Q: The target is a bacterial MoaD/ThiS family protein.

Target sequence: MQVNVKLLGWMREFLGDGIAHFDDKDFELAEGHTLGELINTLGFRTETPFMTMQNGDRVVDSVLDTTVIKDGDKIVFVPPLKGG

Starting antibody Fv, numbered sequentially along each chain: VH: QVQLVQSGAEVKKPGASVKVSCKASGYTFTSSLIHWVRQAPGQGLEWMGTISPDDDYENYAQKFQGRVSMTRDTSTSTVYMELSSLRYEDTAVYYCARRSYYYINNTIPRVIQAFAYWGQGTLVTVSS VL: QSVLTQPASVSGSPGQSITISCTGTSSDIGDNNYLSWYQQHPGKAPKLMIYEVSKRPSGVSSRFSGSKSGNTASLTISGLQAEDEADYYCFSYPGNNSFVFGGGTKLTVL

Backbone model:
């Protein structure tokens, strides 16, 4: 299945070199892949807290490992606010 | 090839400020955080802070809060570290550094969580 | 405050193997695989020798190997050569922009 992923701000580093500002990246994932598995695969689980959006809806941290990604999903990860 | 080229050595008096530059080349400047690490003579490595080159993210070690400021200029692919209220113990070599990445199965990027690229270092001497 | 403890110095003869230890907490070492080693010759910037406990960057000799057991990481250098004489630092990234260096170990090749 195809999934579109965007990491905002300093988190964009986890999409690798050559990703332009505000660009996203498409991934081919196995059916039944969860948001938690995607986070582990890209290697930023250690960067908590961050905010997860699935098709514009907030997904709370406690359900990331059980939230299934669907074909054509748009996933956005947002770093924590800097106190403002 | 990735290069980080720093400004030249500086001699300062106690109470002054110093601003060290780090010019990046060989990669997309906005794609990687830049870190600053210092090393006093005969001493170990000490992380000072991190700056994002393309947003307003900055993170400073608690020891340097209030004395360190990091800025960037994307038009010249350069970051700056300024340390104020200099003391004799601030005599050190100051490095800029960045992380790198590898690819899992040639498709999935993974950040190497270590500083793979370093500038040549800038000696700052605080002397009266 | 996190601290990574290394011996101040170690020594070995050409051709021998030596091991440099790095001891920390479970969050810095035991439960964390973002653990690295740097080599630094006098007057030079540090060079990344090992990352993710045991992986070598391209161009690093297979004489350098890394491992960990519990809260102790180890760098092993086999077939010691004169050019291995340097300072060695362990480094841990447990996450959330927390960067932890060891105090460093001076390796002398006698």
């Amino acid at each position: 299945m195809q999934v579109n992923v965007k990491l905002l701000g300093w988190m964009r580093e986890f999409l690798g070199d050559g990703i332009a500002h505000f660009d996203d990246k498409d991934f081919e994932l196995a059916e039944g892949h969860t948001l938690g598995e995607l986070i582990n695969t890209l290697g930023f689980r250690t960067e908590t807290p961050f905010m997860t959006m699935q098709n514009g809806d907030r997904v709370v941290d406690s359900v990331l490992d059980t939230t299934v990604i669907k074909d054509g999903d748009k996933i956005v990860f947002v770093p924590p606010l800097k106190g403002g | 090839q990735v290069q980080l080229v720093q400004s030249g050595a500086e001699v300062k008096k106690p109470g002054a400020s110093v601003k060290v530059s780090c010019k990046a080349s060989g990669y997309t400047f906005t794609s990687s955080l830049i870190h600053w690490v210092r090393q006093a003579p005969g001493q170990g490595l000490e992380w000072m802070g991190t700056i994002s080159p393309d947003d307003d993210y900055e993170n400073y070690a608690q020891k340097f809060q209030g004395r360190v400021s990091m800025t960037r200029d994307t038009s010249t692919s350069t970051v700056y570290m300024e340390l104020s209220s200099l003391r004799y113990e601030d005599t050190a070599v100051y490095y800029c550094a960045r992380r790198s990445y590898y690819y899992i199965n040639n498709t999935i990027p993974r950040v190497i969580q270590a500083f793979a690229y370093w500038g040549q270092g800038t000696l700052v001497t605080v002397s009266s | 405050q996190s601290v990574l403890t290394q011996p101040a110095s170690v020594s070995g003869s050409p051709g021998q193997s030596i091991t440099i230890s790095c001891t920390g907490t479970s969050s810095d070492i035991g439960d964390n695989n973002y653990l690295s080693w740097y080599q630094q010759h006098p007057g030079k910037a540090p060079k990344l020798m090992i990352y993710e406990v045991s992986k070598r960057p391209s161009g690093v000799s297979s004489r350098f190997s890394g491992s960990k057991s519990g809260n102790t990481a180890s760098l092993t250098i086999s077939g010691l050569q004169a050019e291995d004489e340097a300072d060695y630092y362990c480094f841990s990234y447990p996450g959330n922009n927390s960067f932890v260096f060891g105090g460093g170990t001076k390796l002398t090749v006698l």

A: All structures and effects described here are a model's predictions, unverified by measurement.

Q: Is the VL G95->A variant predicted to bind more or less avidly than the starting baseline?

A: About equally. This CDR-L3 glycine grazes target T46 and E47, and alanine brushes only T46. Hydrogen bonds come and go elsewhere, with no apparent net benefit.

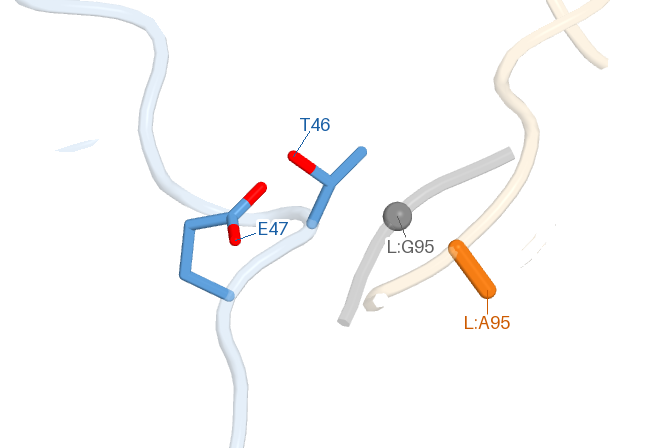
VL G95->A beside target T46 and E47, with the old side chain gray, the new one orange and target residues blue. Dashes in these pictures mark polar contacts in a single prediction; some don't hold up in repeat predictions, and the text doesn't count them.

Q: Before I order VH D55->S, is it expected to hurt binding?

A: No, it's essentially neutral. In CDR-H2, serine keeps the contact with target G9 but drops aspartate's hydrogen bond to the target W10 backbone, which seems dispensable.

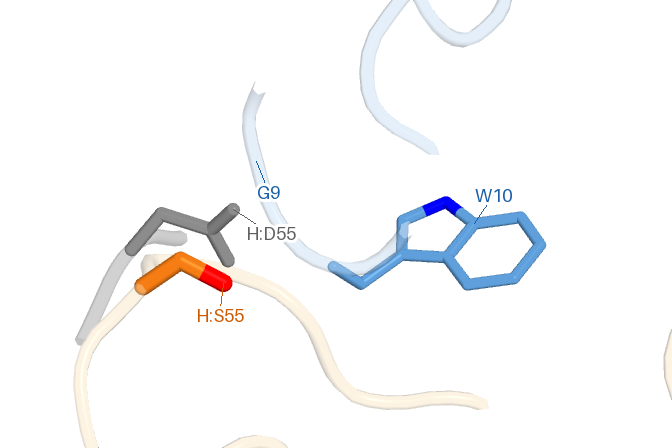
VH D55->S beside target G9 and W10.

Q: Do VH D54->E and VH V111->P together bring stronger predicted binding?

A: No, it roughly matches the baseline. The longer glutamate preserves the salt bridge to target R12 and reaches H21. Proline, in CDR-H3, keeps valine's contact with target F14 but loses E13. Their separate effects are unknown.

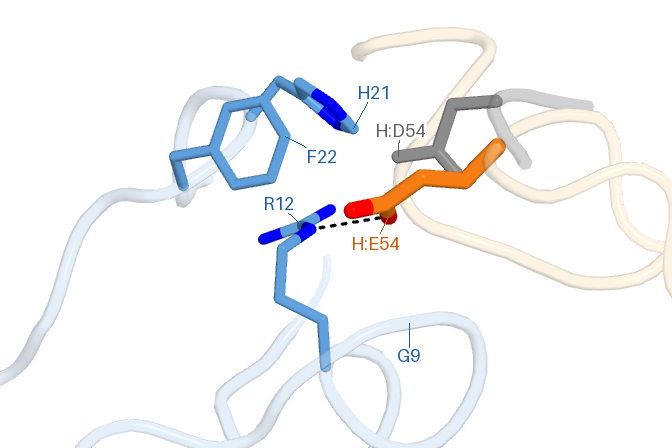
VH D54->E beside target G9, R12, H21 and F22.

Q: What do VH D54->Y and VH R99->H do to predicted affinity?

A: They lower it. The salt bridges to target R12 and E13 vanish, and the antibody adopts a different pose, with tyrosine at target S62 and histidine at T66. Those charge pairs may help anchor the original pose, but neither substitution can be blamed individually.

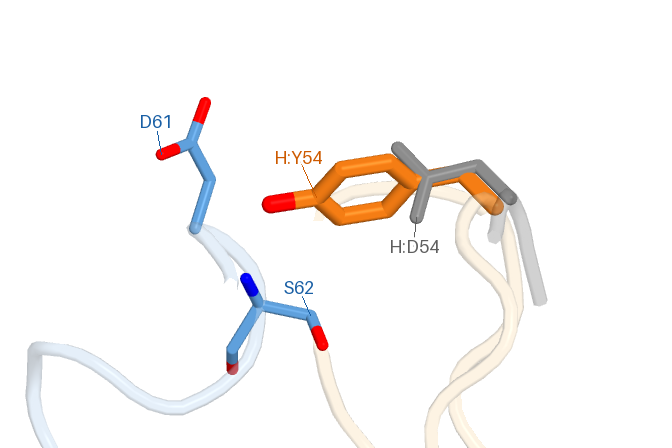
VH D54->Y near target D61 and S62, with the old binder laid onto the new pose.

Q: Does the VL N97->F variant bind less or more avidly in the model?

A: More avidly, and it becomes the baseline. The CDR-L3 asparagine only skims target W10 and E47, whereas phenylalanine rests against W10. An aromatic ring probably covers tryptophan's broad, nonpolar face better than a small amide does.

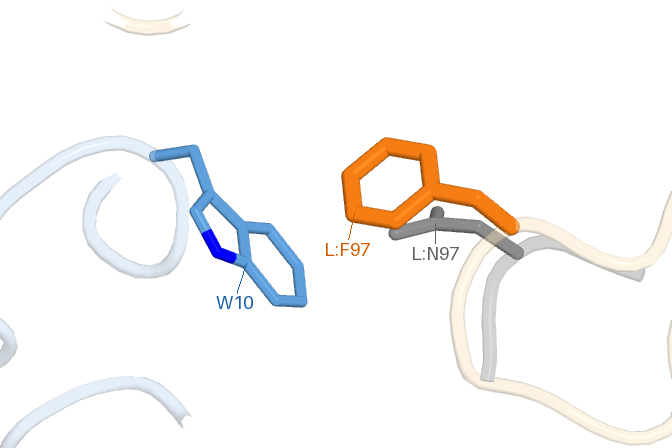
VL N97->F beside target W10.

Q: Is VH Y101->G predicted to hurt binding?

A: Yes, binding suffers. This CDR-H3 tyrosine lies across target E13, G16 and D17, while glycine makes no lasting contact. VH L33 also loses its hold on target E13. Removing the ring likely uncovers this patch and may loosen the loop.

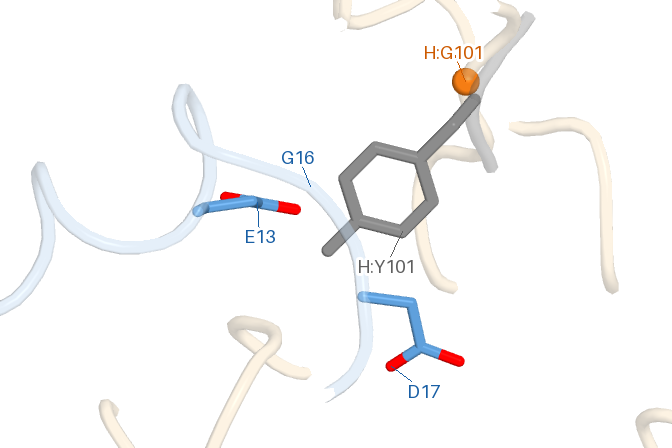
VH Y101->G beside target E13, G16 and D17.

Q: Do VH T28->H and VH R110->L strengthen modelled binding?

A: No, it weakens. Histidine touches target G18 as threonine does. Leucine keeps arginine's contact with target L42 but gives up G43. Losing arginine's reach and polar tip is a plausible cause, though the histidine could also contribute.

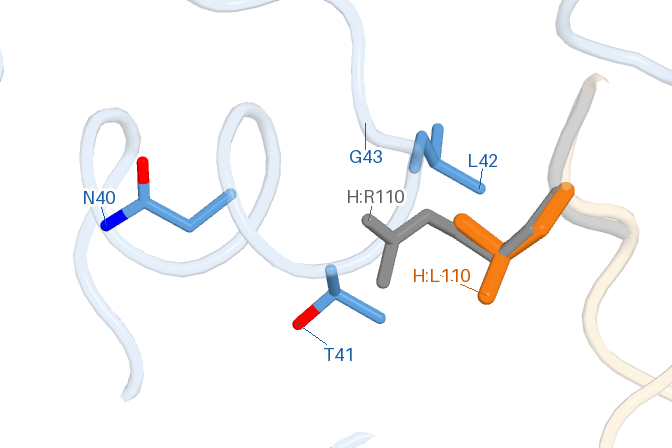
VH R110->L beside target N40, T41, L42 and G43.

Q: Tell me what VH S32->H does to computed affinity.

A: It leaves it about unchanged. The CDR-H1 serine hardly reaches target E13, while histidine hydrogen-bonds to both E13 and D17. However, VH L33 and VH Y101 lose their packing against E13, which may cancel the gain.

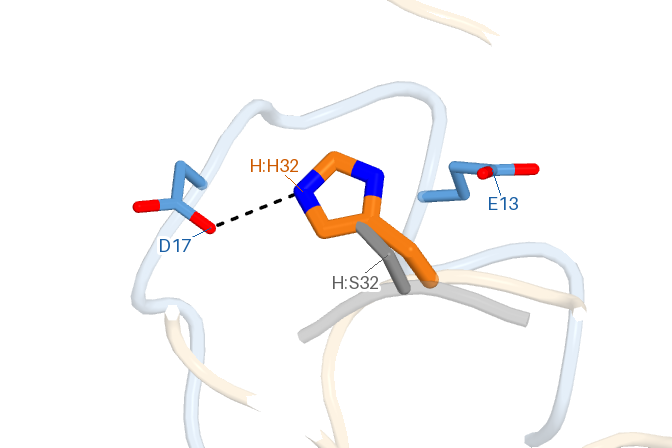
VH S32->H beside target E13 and D17.

Q: Is the VL N96->H variant expected to bind more or less avidly?

A: About equally. Histidine retains asparagine's hydrogen bonds with target E47 and the T48 backbone, adds another to the T46 backbone and leans on T48. These extras aren't enough to replace the baseline.

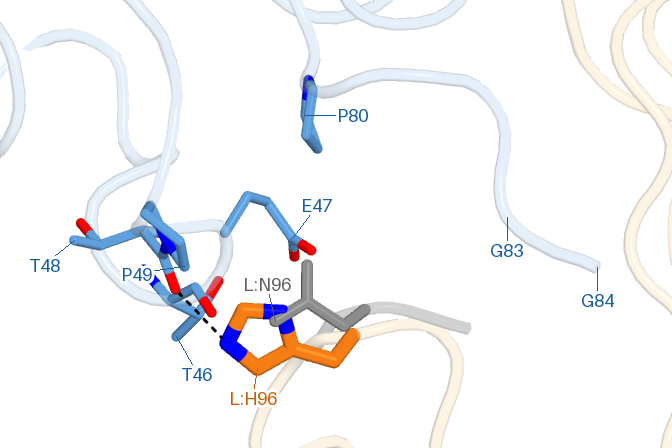
VL N96->H beside target T46, E47, T48 and P49.

Q: Would VL P94->V harm predicted binding?

A: No, it's essentially neutral. Proline only grazes target T46, and valine has no persistent contact, so little seems at stake at this CDR-L3 position.

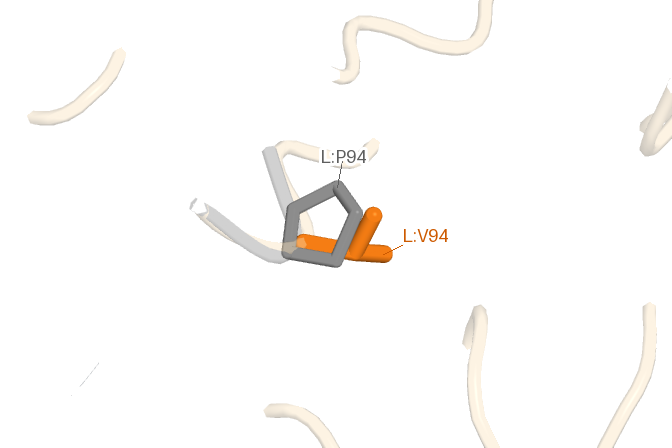
VL P94->V, with no target residue close enough to draw.

Q: Does VH D54->R bring stronger binding in the model?

A: No, it stays near the baseline. The salt bridge gives way to a positive charge beside target R12, normally unfavorable. Yet arginine also lies along R12 and hydrogen-bonds to the target A20 backbone, perhaps compensating. This salt bridge appears replaceable.

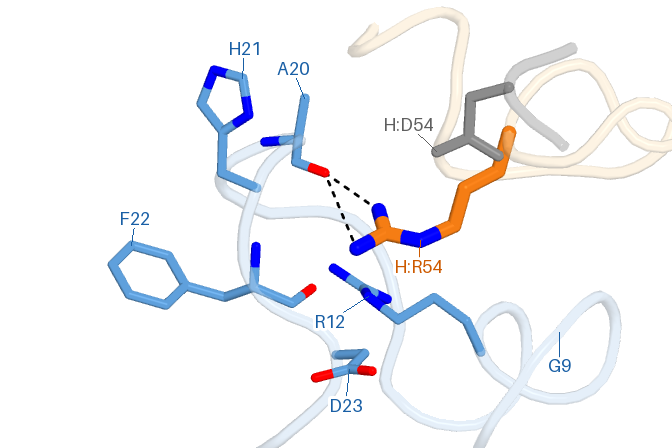
VH D54->R beside target R12, A20 and H21.

Q: What do VH D55->Y and VL N96->D do to expected affinity?

A: They lower it. Tyrosine adds target G9 to the existing H21 contact. The new aspartate keeps the hydrogen bonds with target E47 and T48, but places a negative charge near E47. Repulsion may be responsible, although the bulky tyrosine isn't ruled out.

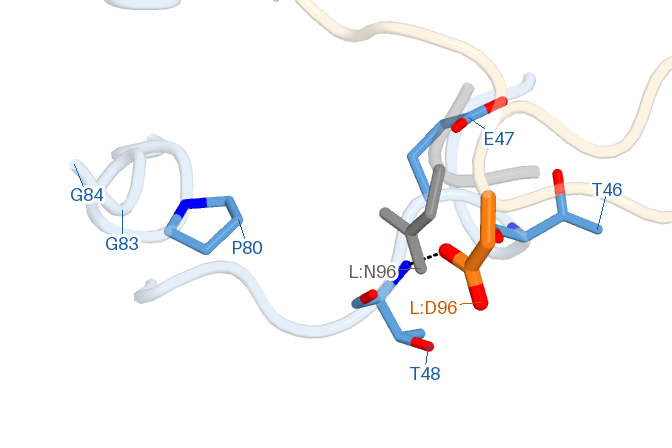
VL N96->D beside target T46, E47 and T48.

Q: Is the VH V111->L variant predicted to bind less or more avidly?

A: More avidly, so leucine joins VL F97 in the baseline. Both side chains sit against target E13 and F14, so the contacts alone don't explain the gain. The longer leucine may fill the space against this helix more snugly.

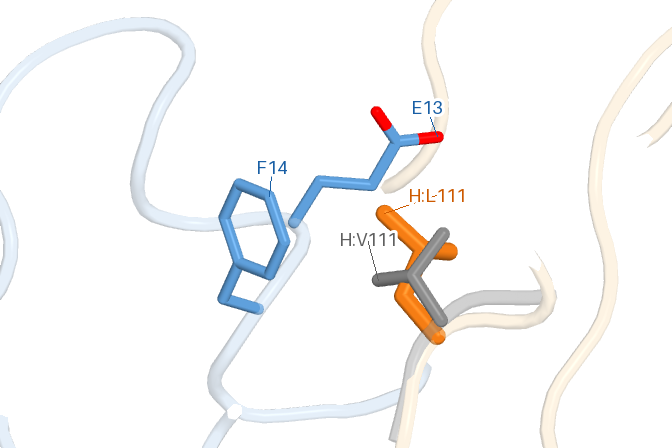
VH V111->L beside target E13 and F14.

Q: Before I order VL S98->R, is binding expected to suffer?

A: No, it's about the same. Neither serine nor arginine engages the target steadily, so the added charge apparently finds no partner.

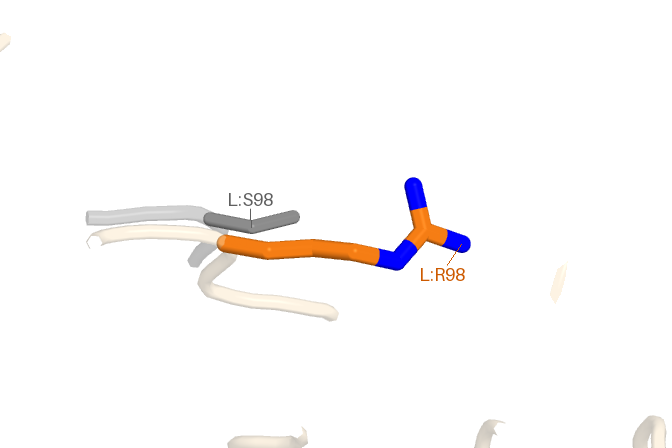
VL S98->R, with no target residue near enough to show.

Q: Do VH S32->H and VL N96->H together give stronger predicted binding?

A: Yes, and both enter the baseline. VH H32 replaces serine's glancing contacts with hydrogen bonds to target D17 and the G18 backbone. VL H96 again adds a bond to the target T46 backbone. Each was neutral alone, before VH L111 was present, so small gains may be adding up, or the new background may matter.

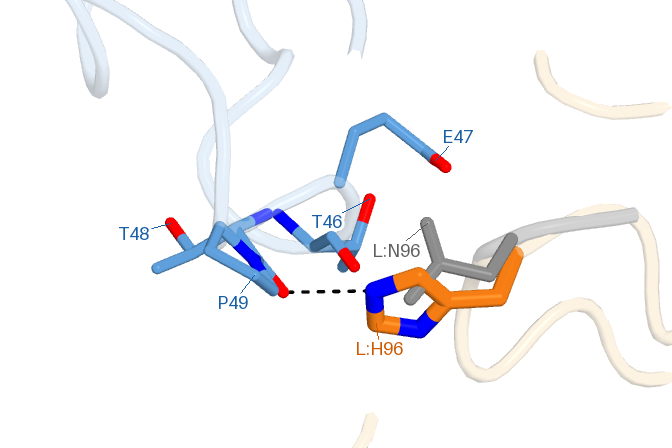
VL N96->H beside target T46, E47, T48 and P49.

Q: On this baseline, what does VL S98->R do to modelled affinity?

A: It leaves it much the same. The position still makes no stable target contact, and VH Q113 slips off target F14 without evident cost.

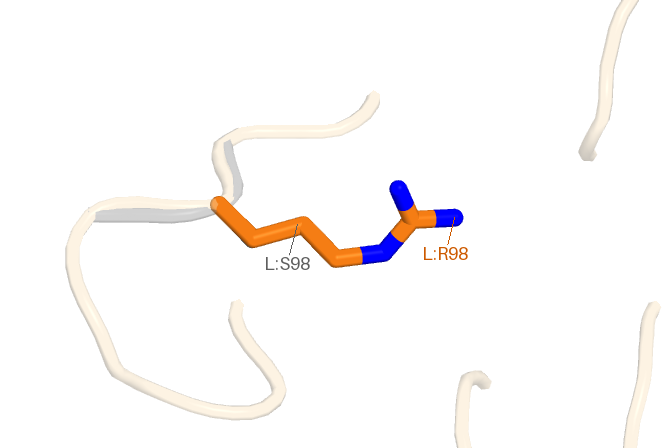
VL S98->R, with no target residue within drawing range.

Q: Does the VH T30->Q variant bind more or less avidly in the prediction?

A: About equally. This CDR-H1 residue hydrogen-bonds to target R12 through its own backbone, which glutamine supplies just as threonine does.

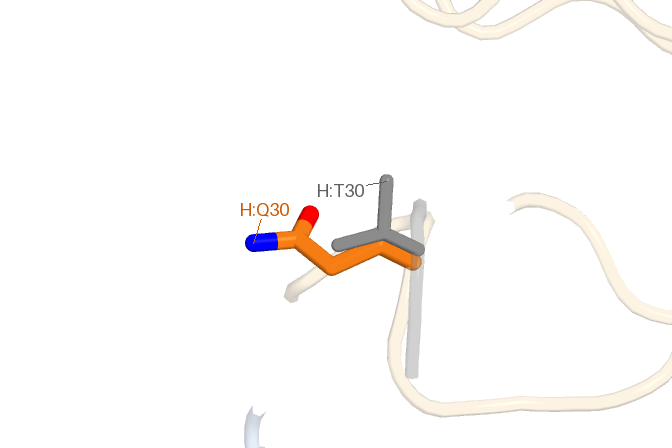
VH T30->Q, with no target residue close enough to draw.

Q: Is VL Y93->A expected to hurt binding?

A: No, it's essentially neutral. Tyrosine's hydrogen bond and packing with target E47 disappear, as does the bond from VH R110 to the target T41 backbone. The contacts don't explain why this costs so little.

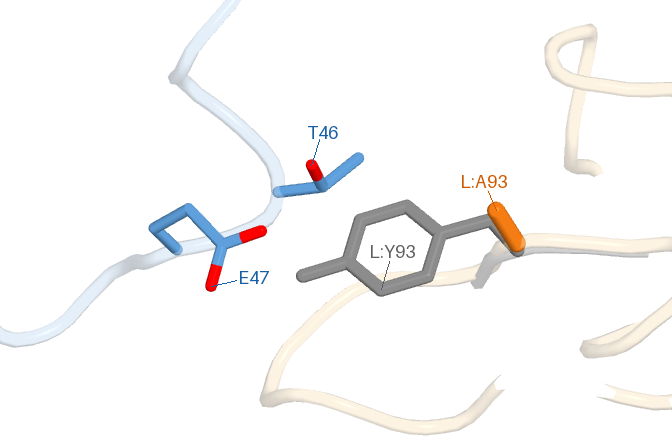
VL Y93->A beside target T46 and E47.

Q: Which design is best overall?

A: The one carrying VH S32->H, VH V111->L, VL N96->H and VL N97->F. It is predicted to bind far better than the start, with a confidently modelled interface.

Its sequence is: VH: QVQLVQSGAEVKKPGASVKVSCKASGYTFTSHLIHWVRQAPGQGLEWMGTISPDDDYENYAQKFQGRVSMTRDTSTSTVYMELSSLRYEDTAVYYCARRSYYYINNTIPRLIQAFAYWGQGTLVTVSS VL: QSVLTQPASVSGSPGQSITISCTGTSSDIGDNNYLSWYQQHPGKAPKLMIYEVSKRPSGVSSRFSGSKSGNTASLTISGLQAEDEADYYCFSYPGHFSFVFGGGTKLTVL

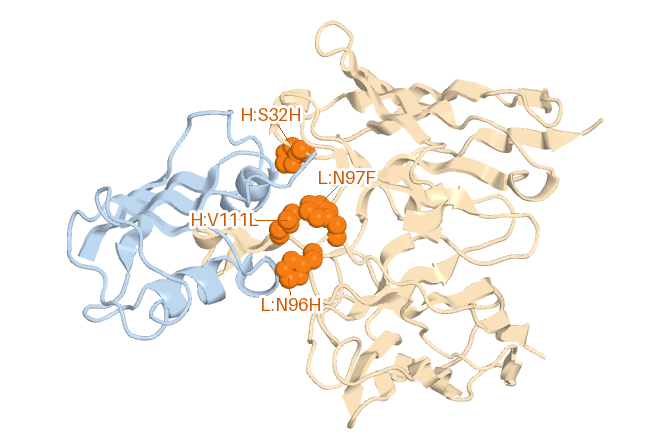
The final complex, with the target pale blue, the binder pale orange and side chains that differ from the start as orange spheres.

Q: What does this target want from a binder?

A: The predictions favor covering the helical patch around target W10, E13 and F14: an aromatic ring at VL 97 for W10, leucine at VH 111 against E13 and F14, and tyrosine at VH 101 across E13, G16 and D17. On either side, they favor histidines at VH 32 and VL 96 together, hydrogen-bonding to the target around D17 and from T46 to T48.

They also favor keeping VH R99 paired with target E13 and VH R110 beside T41 and L42, and avoiding an acid at VL 96 near target E47, though these lessons come from paired substitutions. The clearest thing to avoid is stripping the ring from VH 101. The single substitutions at VH 30, 54 and 55 and VL 93, 94, 95 and 98 barely move predicted binding, so a visible hydrogen bond or salt bridge isn't necessarily one the design depends on.